The target is a WYL domain-containing protein from Cohnella.

Target sequence: MSIEKCIGRIVDIIYQDSKGIITKRQINVYRIADGKVRAFDTAKQSFRSLSISGILAIQPVGRYVG

Starting antibody Fv, numbered sequentially along each chain (H: heavy, L: light; target residues take no prefix): VH: QVHLQQSGAELMKPGASVKISCKATGYTITNSALEWVKQRPGHGLEWLGEIVAYEGDIHYNEKFKGKATFTTDTSSNTAYMQLSSLTSEDSAVYYCSRPGGILLMDYWGQGTSVTVSS VL: DIVMTQATPSIPVTPGESVSISCRSNKSYLNYDGNENIYWFLQRPGQSPRLLIFRASNRASGVPDRFSGSGSGTAFTLRISRVEAADVGIYFCLQIDENGNTFGAGTKLELK

All structures here are modelled, so every effect on binding is a prediction rather than a measurement.

What does H:A33I in CDR-H1 do to the starting design? It is predicted to improve binding, and the mutant becomes the template for further changes. Alanine only grazes Tyr30 and Phe47, whereas isoleucine packs against both and against Arg38. H:Glu35 and H:Leu104 also gain contact with Tyr30. The larger hydrophobic side chain probably fills spare room beside the aromatic rings.

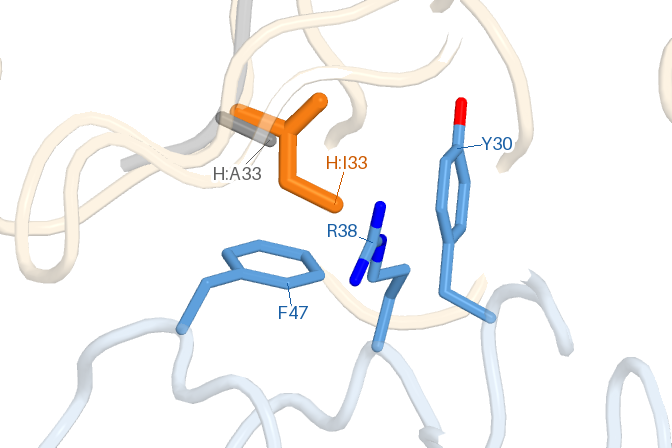
H:A33I beside Tyr30, Arg38 and Phe47, with the old side chain gray, the new one orange and target residues blue. These views use one predicted model apiece and draw its polar contacts as dashes; the discussion ignores those that don't recur across predictions.

How does H:Y54K/L:Y32T fare? It scores below the template, which stays. In CDR-H2, a ring resting on Arg48 gives way to a lysine that may repel it, and two nearby salt bridges to Arg38 disappear. In CDR-L1, tyrosine covers Met1, Lys5, Cys6, Arg9 and Pro60, while threonine offers just a hydrogen bond to Arg9. Either change could be responsible.

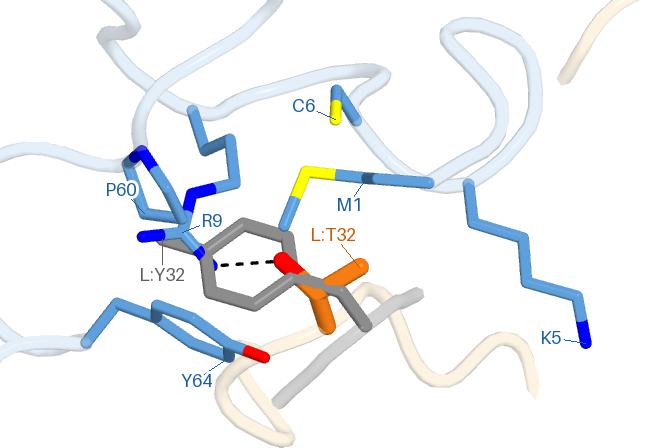
L:Y32T with Met1, Lys5, Cys6, Arg9, Pro60 and Tyr64.

What follows from L:D97L in CDR-L3? The modelled interaction gets stronger, and this becomes the template. Neither aspartate nor leucine makes much contact with the target, so the benefit may be indirect: the backbone of L:Asn99 now hydrogen-bonds to that of Ile32, and H:Glu50 packs against Arg38.

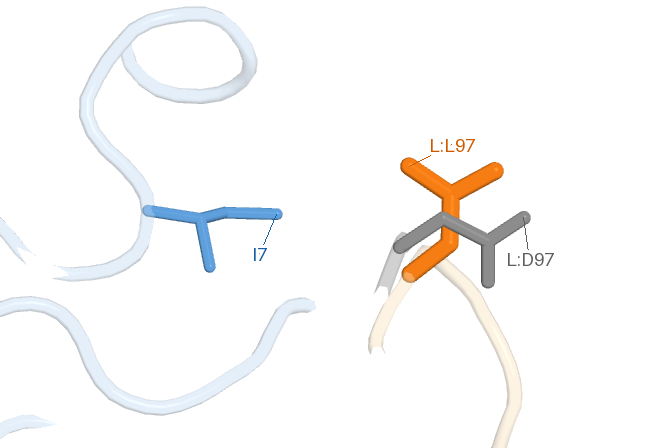
L:D97L near Ile7.

What about L:Y32H/L:N99R? The pair is predicted to be harmful and is dropped. Histidine merely brushes Lys5 and Arg9, giving up the tyrosine's broad coverage. Arginine finds no lasting partner, whereas L:Asn99 hydrogen-bonds to the backbone at Ile32 and Asp34. Both sites lose contacts, and their effects cannot be separated.

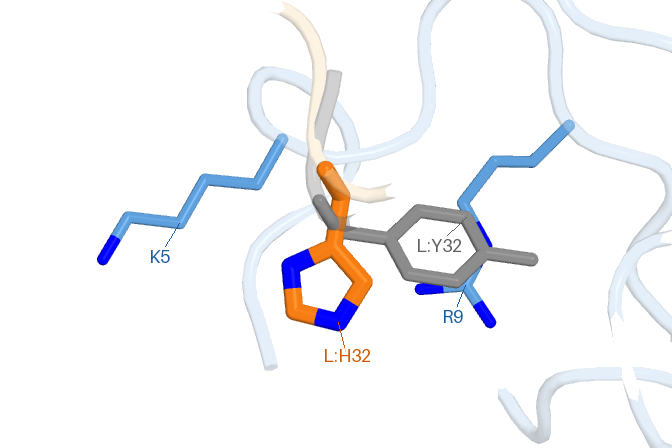
L:Y32H near Lys5 and Arg9, with the old binder laid onto the new pose.

How does H:G101P/L:N35S compare? It scores above the template and replaces it. In CDR-H3, glycine has no stable contact, but proline packs against Phe40 and its backbone hydrogen-bonds to Asn28. Neighboring H:Ile102 shifts from Asn28 to Gly66. In CDR-L1, serine loses the asparagine's faint touch on Arg9. The proline is the likelier contributor, though neither change is tried alone.

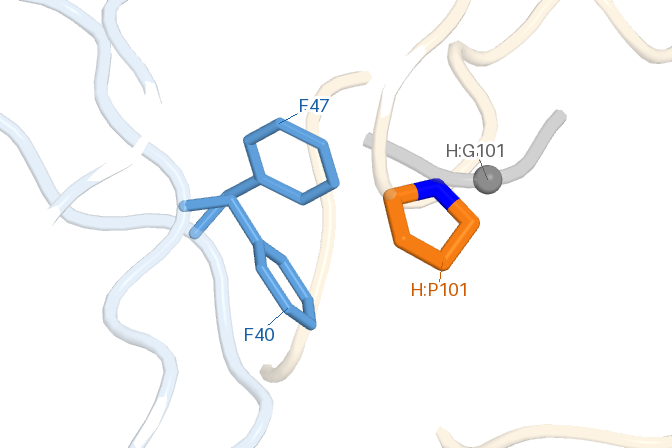
H:G101P with Phe40 and Phe47.

What is the effect of H:P99T in CDR-H3? It is predicted to impair binding severely and is rejected. Proline lies against Tyr30 and Phe47, while threonine keeps only Tyr30. H:Asn31 also loses its hold on Ser46 and the Phe47 backbone. The rigid ring may both cover Phe47 and keep neighboring loops in position.

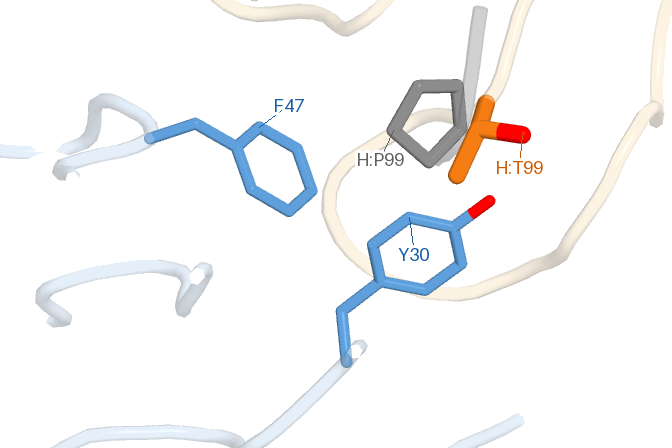
H:P99T beside Tyr30 and Phe47.

Where does H:E55R/L:E98Y stand? It scores far below the template and is discarded. H:Glu55 packs against Arg48 and Ser49 and hydrogen-bonds to the Ser49 backbone; arginine keeps none of this. In CDR-L3, tyrosine retains contact with Ile32 and packs against Glu4, removing a pairing of like charges. A positive charge near Arg48 is the more plausible culprit, although it is not isolated.

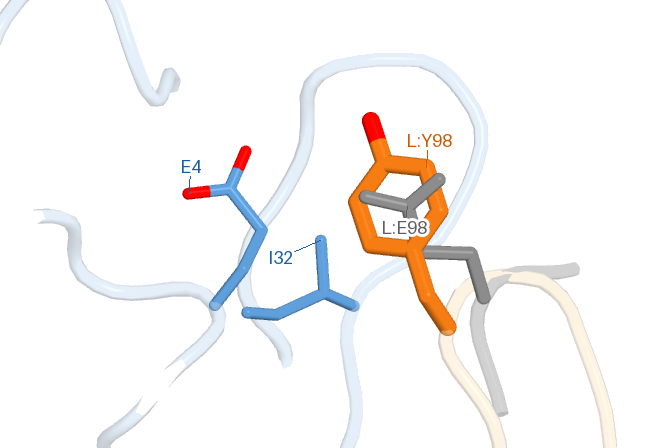
L:E98Y with Glu4 and Ile32.

What happens with L:G100E in CDR-L3? It is predicted to be harmless but brings no gain, so the template stands. Glycine scarcely reaches Arg31, and glutamate makes no persistent contact. An added acid seems to offer little without a partner.

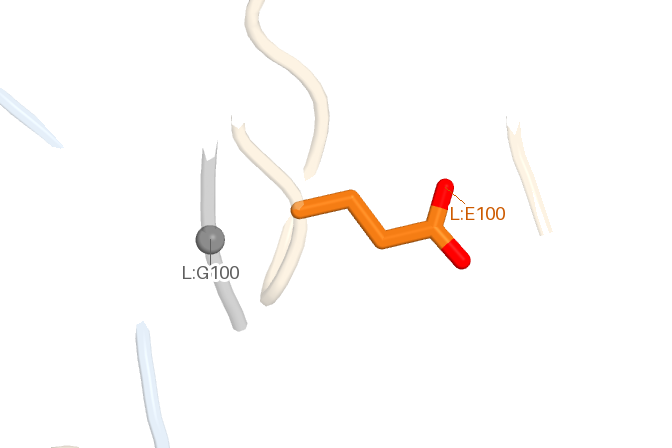
L:G100E, with no target residue close enough to draw.

How does the model treat H:V52I/L:E98S? The modelled interaction gets weaker, and neither change is kept. In CDR-H2, isoleucine retains Arg38 and Ser49 but trades Arg48 for Phe47, while H:Ile33 and H:Glu50 stop packing against Arg38. Serine swaps the glutamate's packing on Ile32 for a backbone hydrogen bond. Extra bulk may disturb the fit around Arg38, but either change could matter.

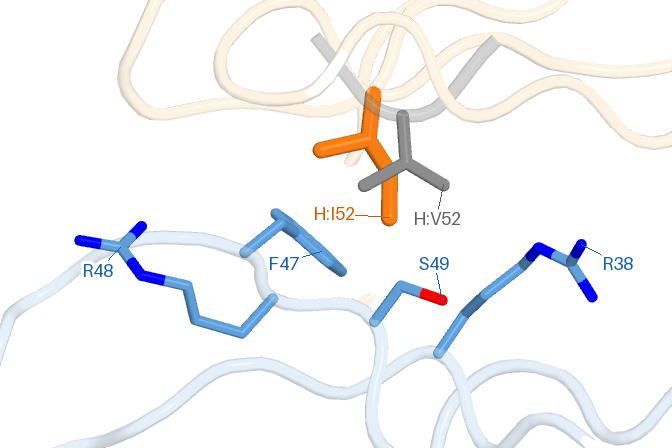
H:V52I among Arg38, Phe47, Arg48 and Ser49.

What comes of L:N31G in CDR-L1? It scores about level with the template, which is retained. Glycine gives up the asparagine's packing on Lys5 and its hydrogen bond to the Ile7 backbone. L:Tyr29 and L:Leu30 pick up contacts with Lys5, which may compensate.

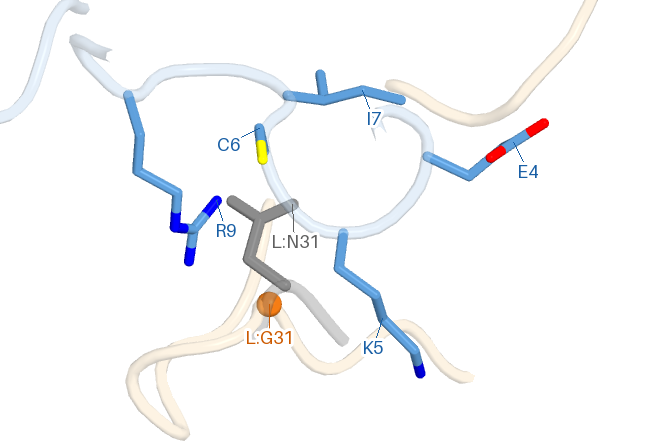
L:N31G with Glu4, Lys5, Cys6, Ile7 and Arg9.

Does H:I102F in CDR-H3 make a difference? Predicted binding hardly moves, so isoleucine stays. It packs against Val65 and Gly66 at the target's C-terminus, and phenylalanine keeps only Val65. The larger ring finds no new partner.

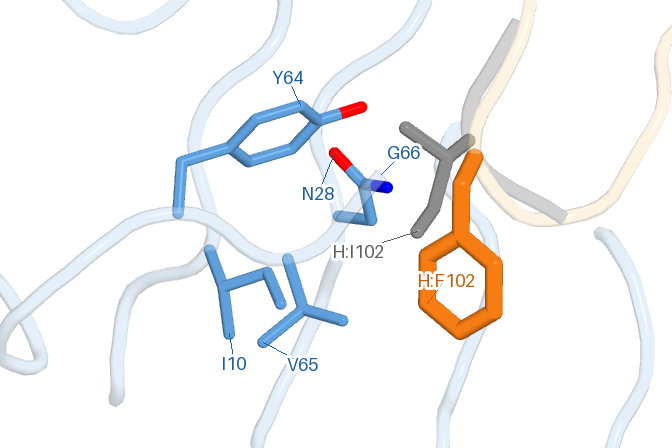
H:I102F with Ile10, Asn28, Tyr64, Val65 and Gly66.

And H:I33L? It is predicted to be neutral and is not adopted. Leucine contacts Tyr30, Arg38 and Phe47 just as isoleucine does, suggesting that size and hydrophobicity matter more here than branching.

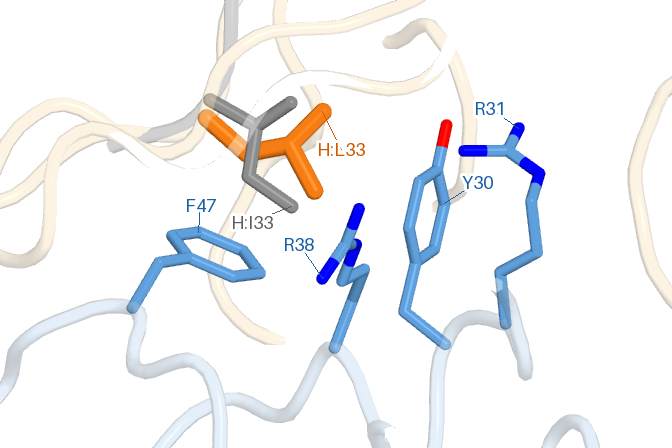
H:I33L beside Tyr30, Arg31, Arg38 and Phe47.

What does H:L104P do in CDR-H3? It is predicted to be helpful and enters the template. Leucine and proline both pack against Tyr30, and H:Ile102 loses Gly66, so the contacts do not explain the gain. Proline may stiffen the loop in a suitable shape.

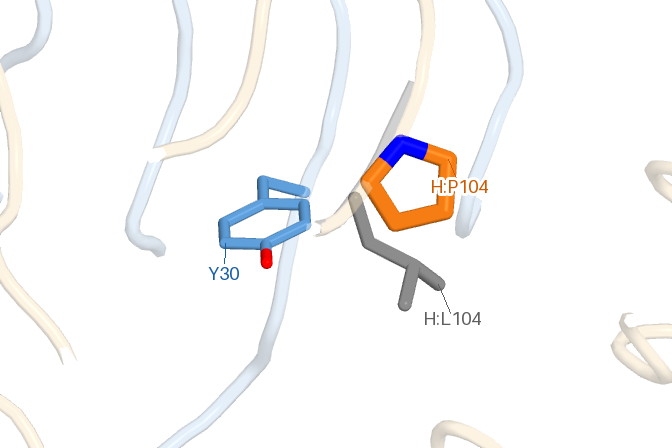
H:L104P beside Tyr30.

How does H:P99T/L:Y32G perform? The modelled interaction gets much weaker, and the template is unchanged. Threonine again loses Phe47, and H:Asn31 again lets go of Ser46 and Phe47. Glycine replaces the tyrosine's extensive packing with a backbone hydrogen bond to Ile7. Since H:P99T alone scores far lower too, the glycine's share is unclear.

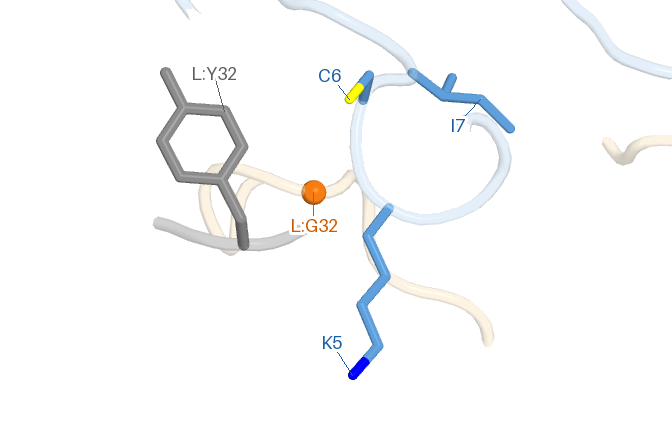
L:Y32G near Lys5, Cys6 and Ile7, with the old binder laid onto the new pose.

What results from H:D57N in CDR-H2? It is predicted to impair binding, so aspartate remains. The acid forms salt bridges with Lys36 and Arg38 and a hydrogen bond with Ser49, whereas asparagine only skims all three. Because the two side chains are so alike in shape, the negative charge is probably what counts.

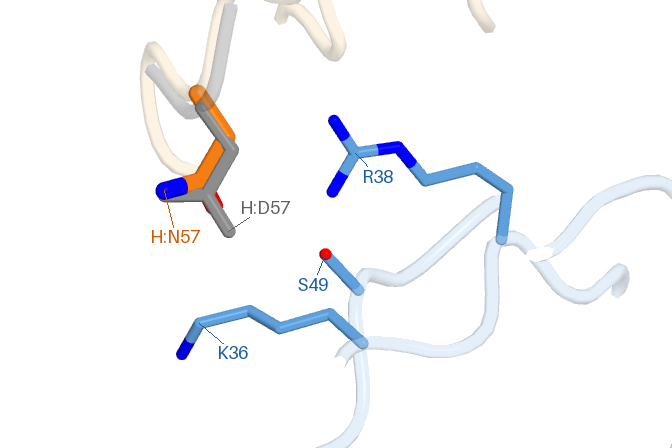
H:D57N with Lys36, Arg38 and Ser49.

What about H:N31S in CDR-H1? It scores much the same as the template and is set aside. Serine preserves the packing on Ser46 and the backbone pairing with Phe47, and hydrogen-bonds to Ser46 through its own backbone. Backbone placement appears to matter more than the asparagine side chain.

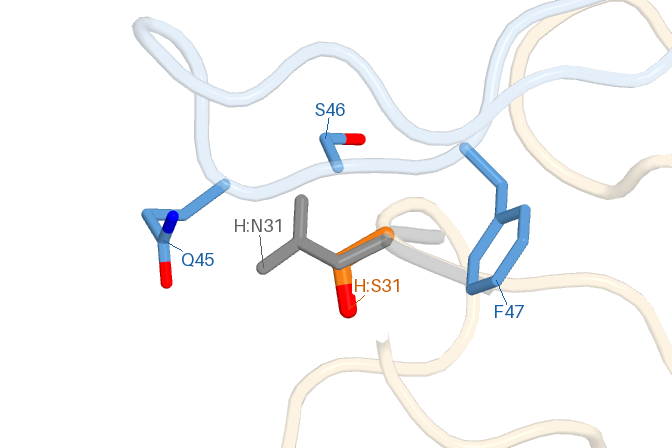
H:N31S with Gln45, Ser46 and Phe47.

How does H:I33W turn out? It is predicted to be harmful and is not kept. Tryptophan reaches Ala39 as well as the isoleucine's partners, but H:Asn31 loses its contacts with Ser46 and Phe47. The site seems to welcome more bulk than alanine provides, yet a double ring probably pushes CDR-H1 out of place.

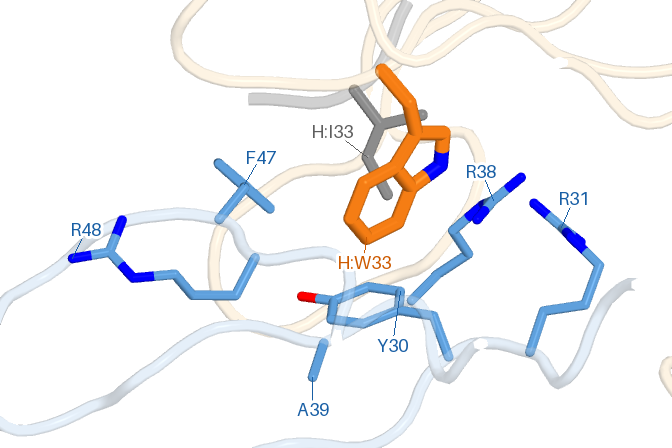
H:I33W among Tyr30, Arg31, Arg38, Ala39, Phe47 and Arg48.

The best design overall carries H:A33I/H:G101P/H:L104P/L:N35S/L:D97L. It scores far above the starting design, and its interface is predicted with confidence.

Final sequence: VH: QVHLQQSGAELMKPGASVKISCKATGYTITNSILEWVKQRPGHGLEWLGEIVAYEGDIHYNEKFKGKATFTTDTSSNTAYMQLSSLTSEDSAVYYCSRPGPILPMDYWGQGTSVTVSS VL: DIVMTQATPSIPVTPGESVSISCRSNKSYLNYDGSENIYWFLQRPGQSPRLLIFRASNRASGVPDRFSGSGSGTAFTLRISRVEAADVGIYFCLQILENGNTFGAGTKLELK

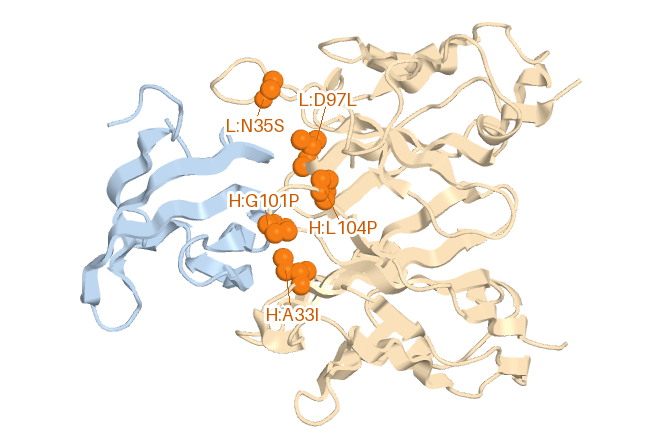
The whole final complex, with the target pale blue, the binder pale orange and side chains that differ from the start as orange spheres.

On the target's aromatic surface of Tyr30, Phe40 and Phe47, the predictions favor compact hydrophobic side chains: isoleucine or leucine at H:33, and proline at H:99, H:104 and probably H:101. They favor acids facing its basic residues, most clearly H:Asp57 against Lys36 and Arg38, with H:Glu35 and H:Glu50 also pairing with Arg31. Asparagine or serine at H:31 maintains the backbone pairing with Phe47. On the light chain, leucine is preferred to aspartate at L:97, and L:Tyr32 looks worth keeping over the target's N-terminal residues, though it is never changed alone.

The predictions argue against tryptophan at H:33, threonine at H:99 and removing the charge at H:57. Less certainly, since the evidence comes from paired changes, they also disfavor positive side chains near Arg48.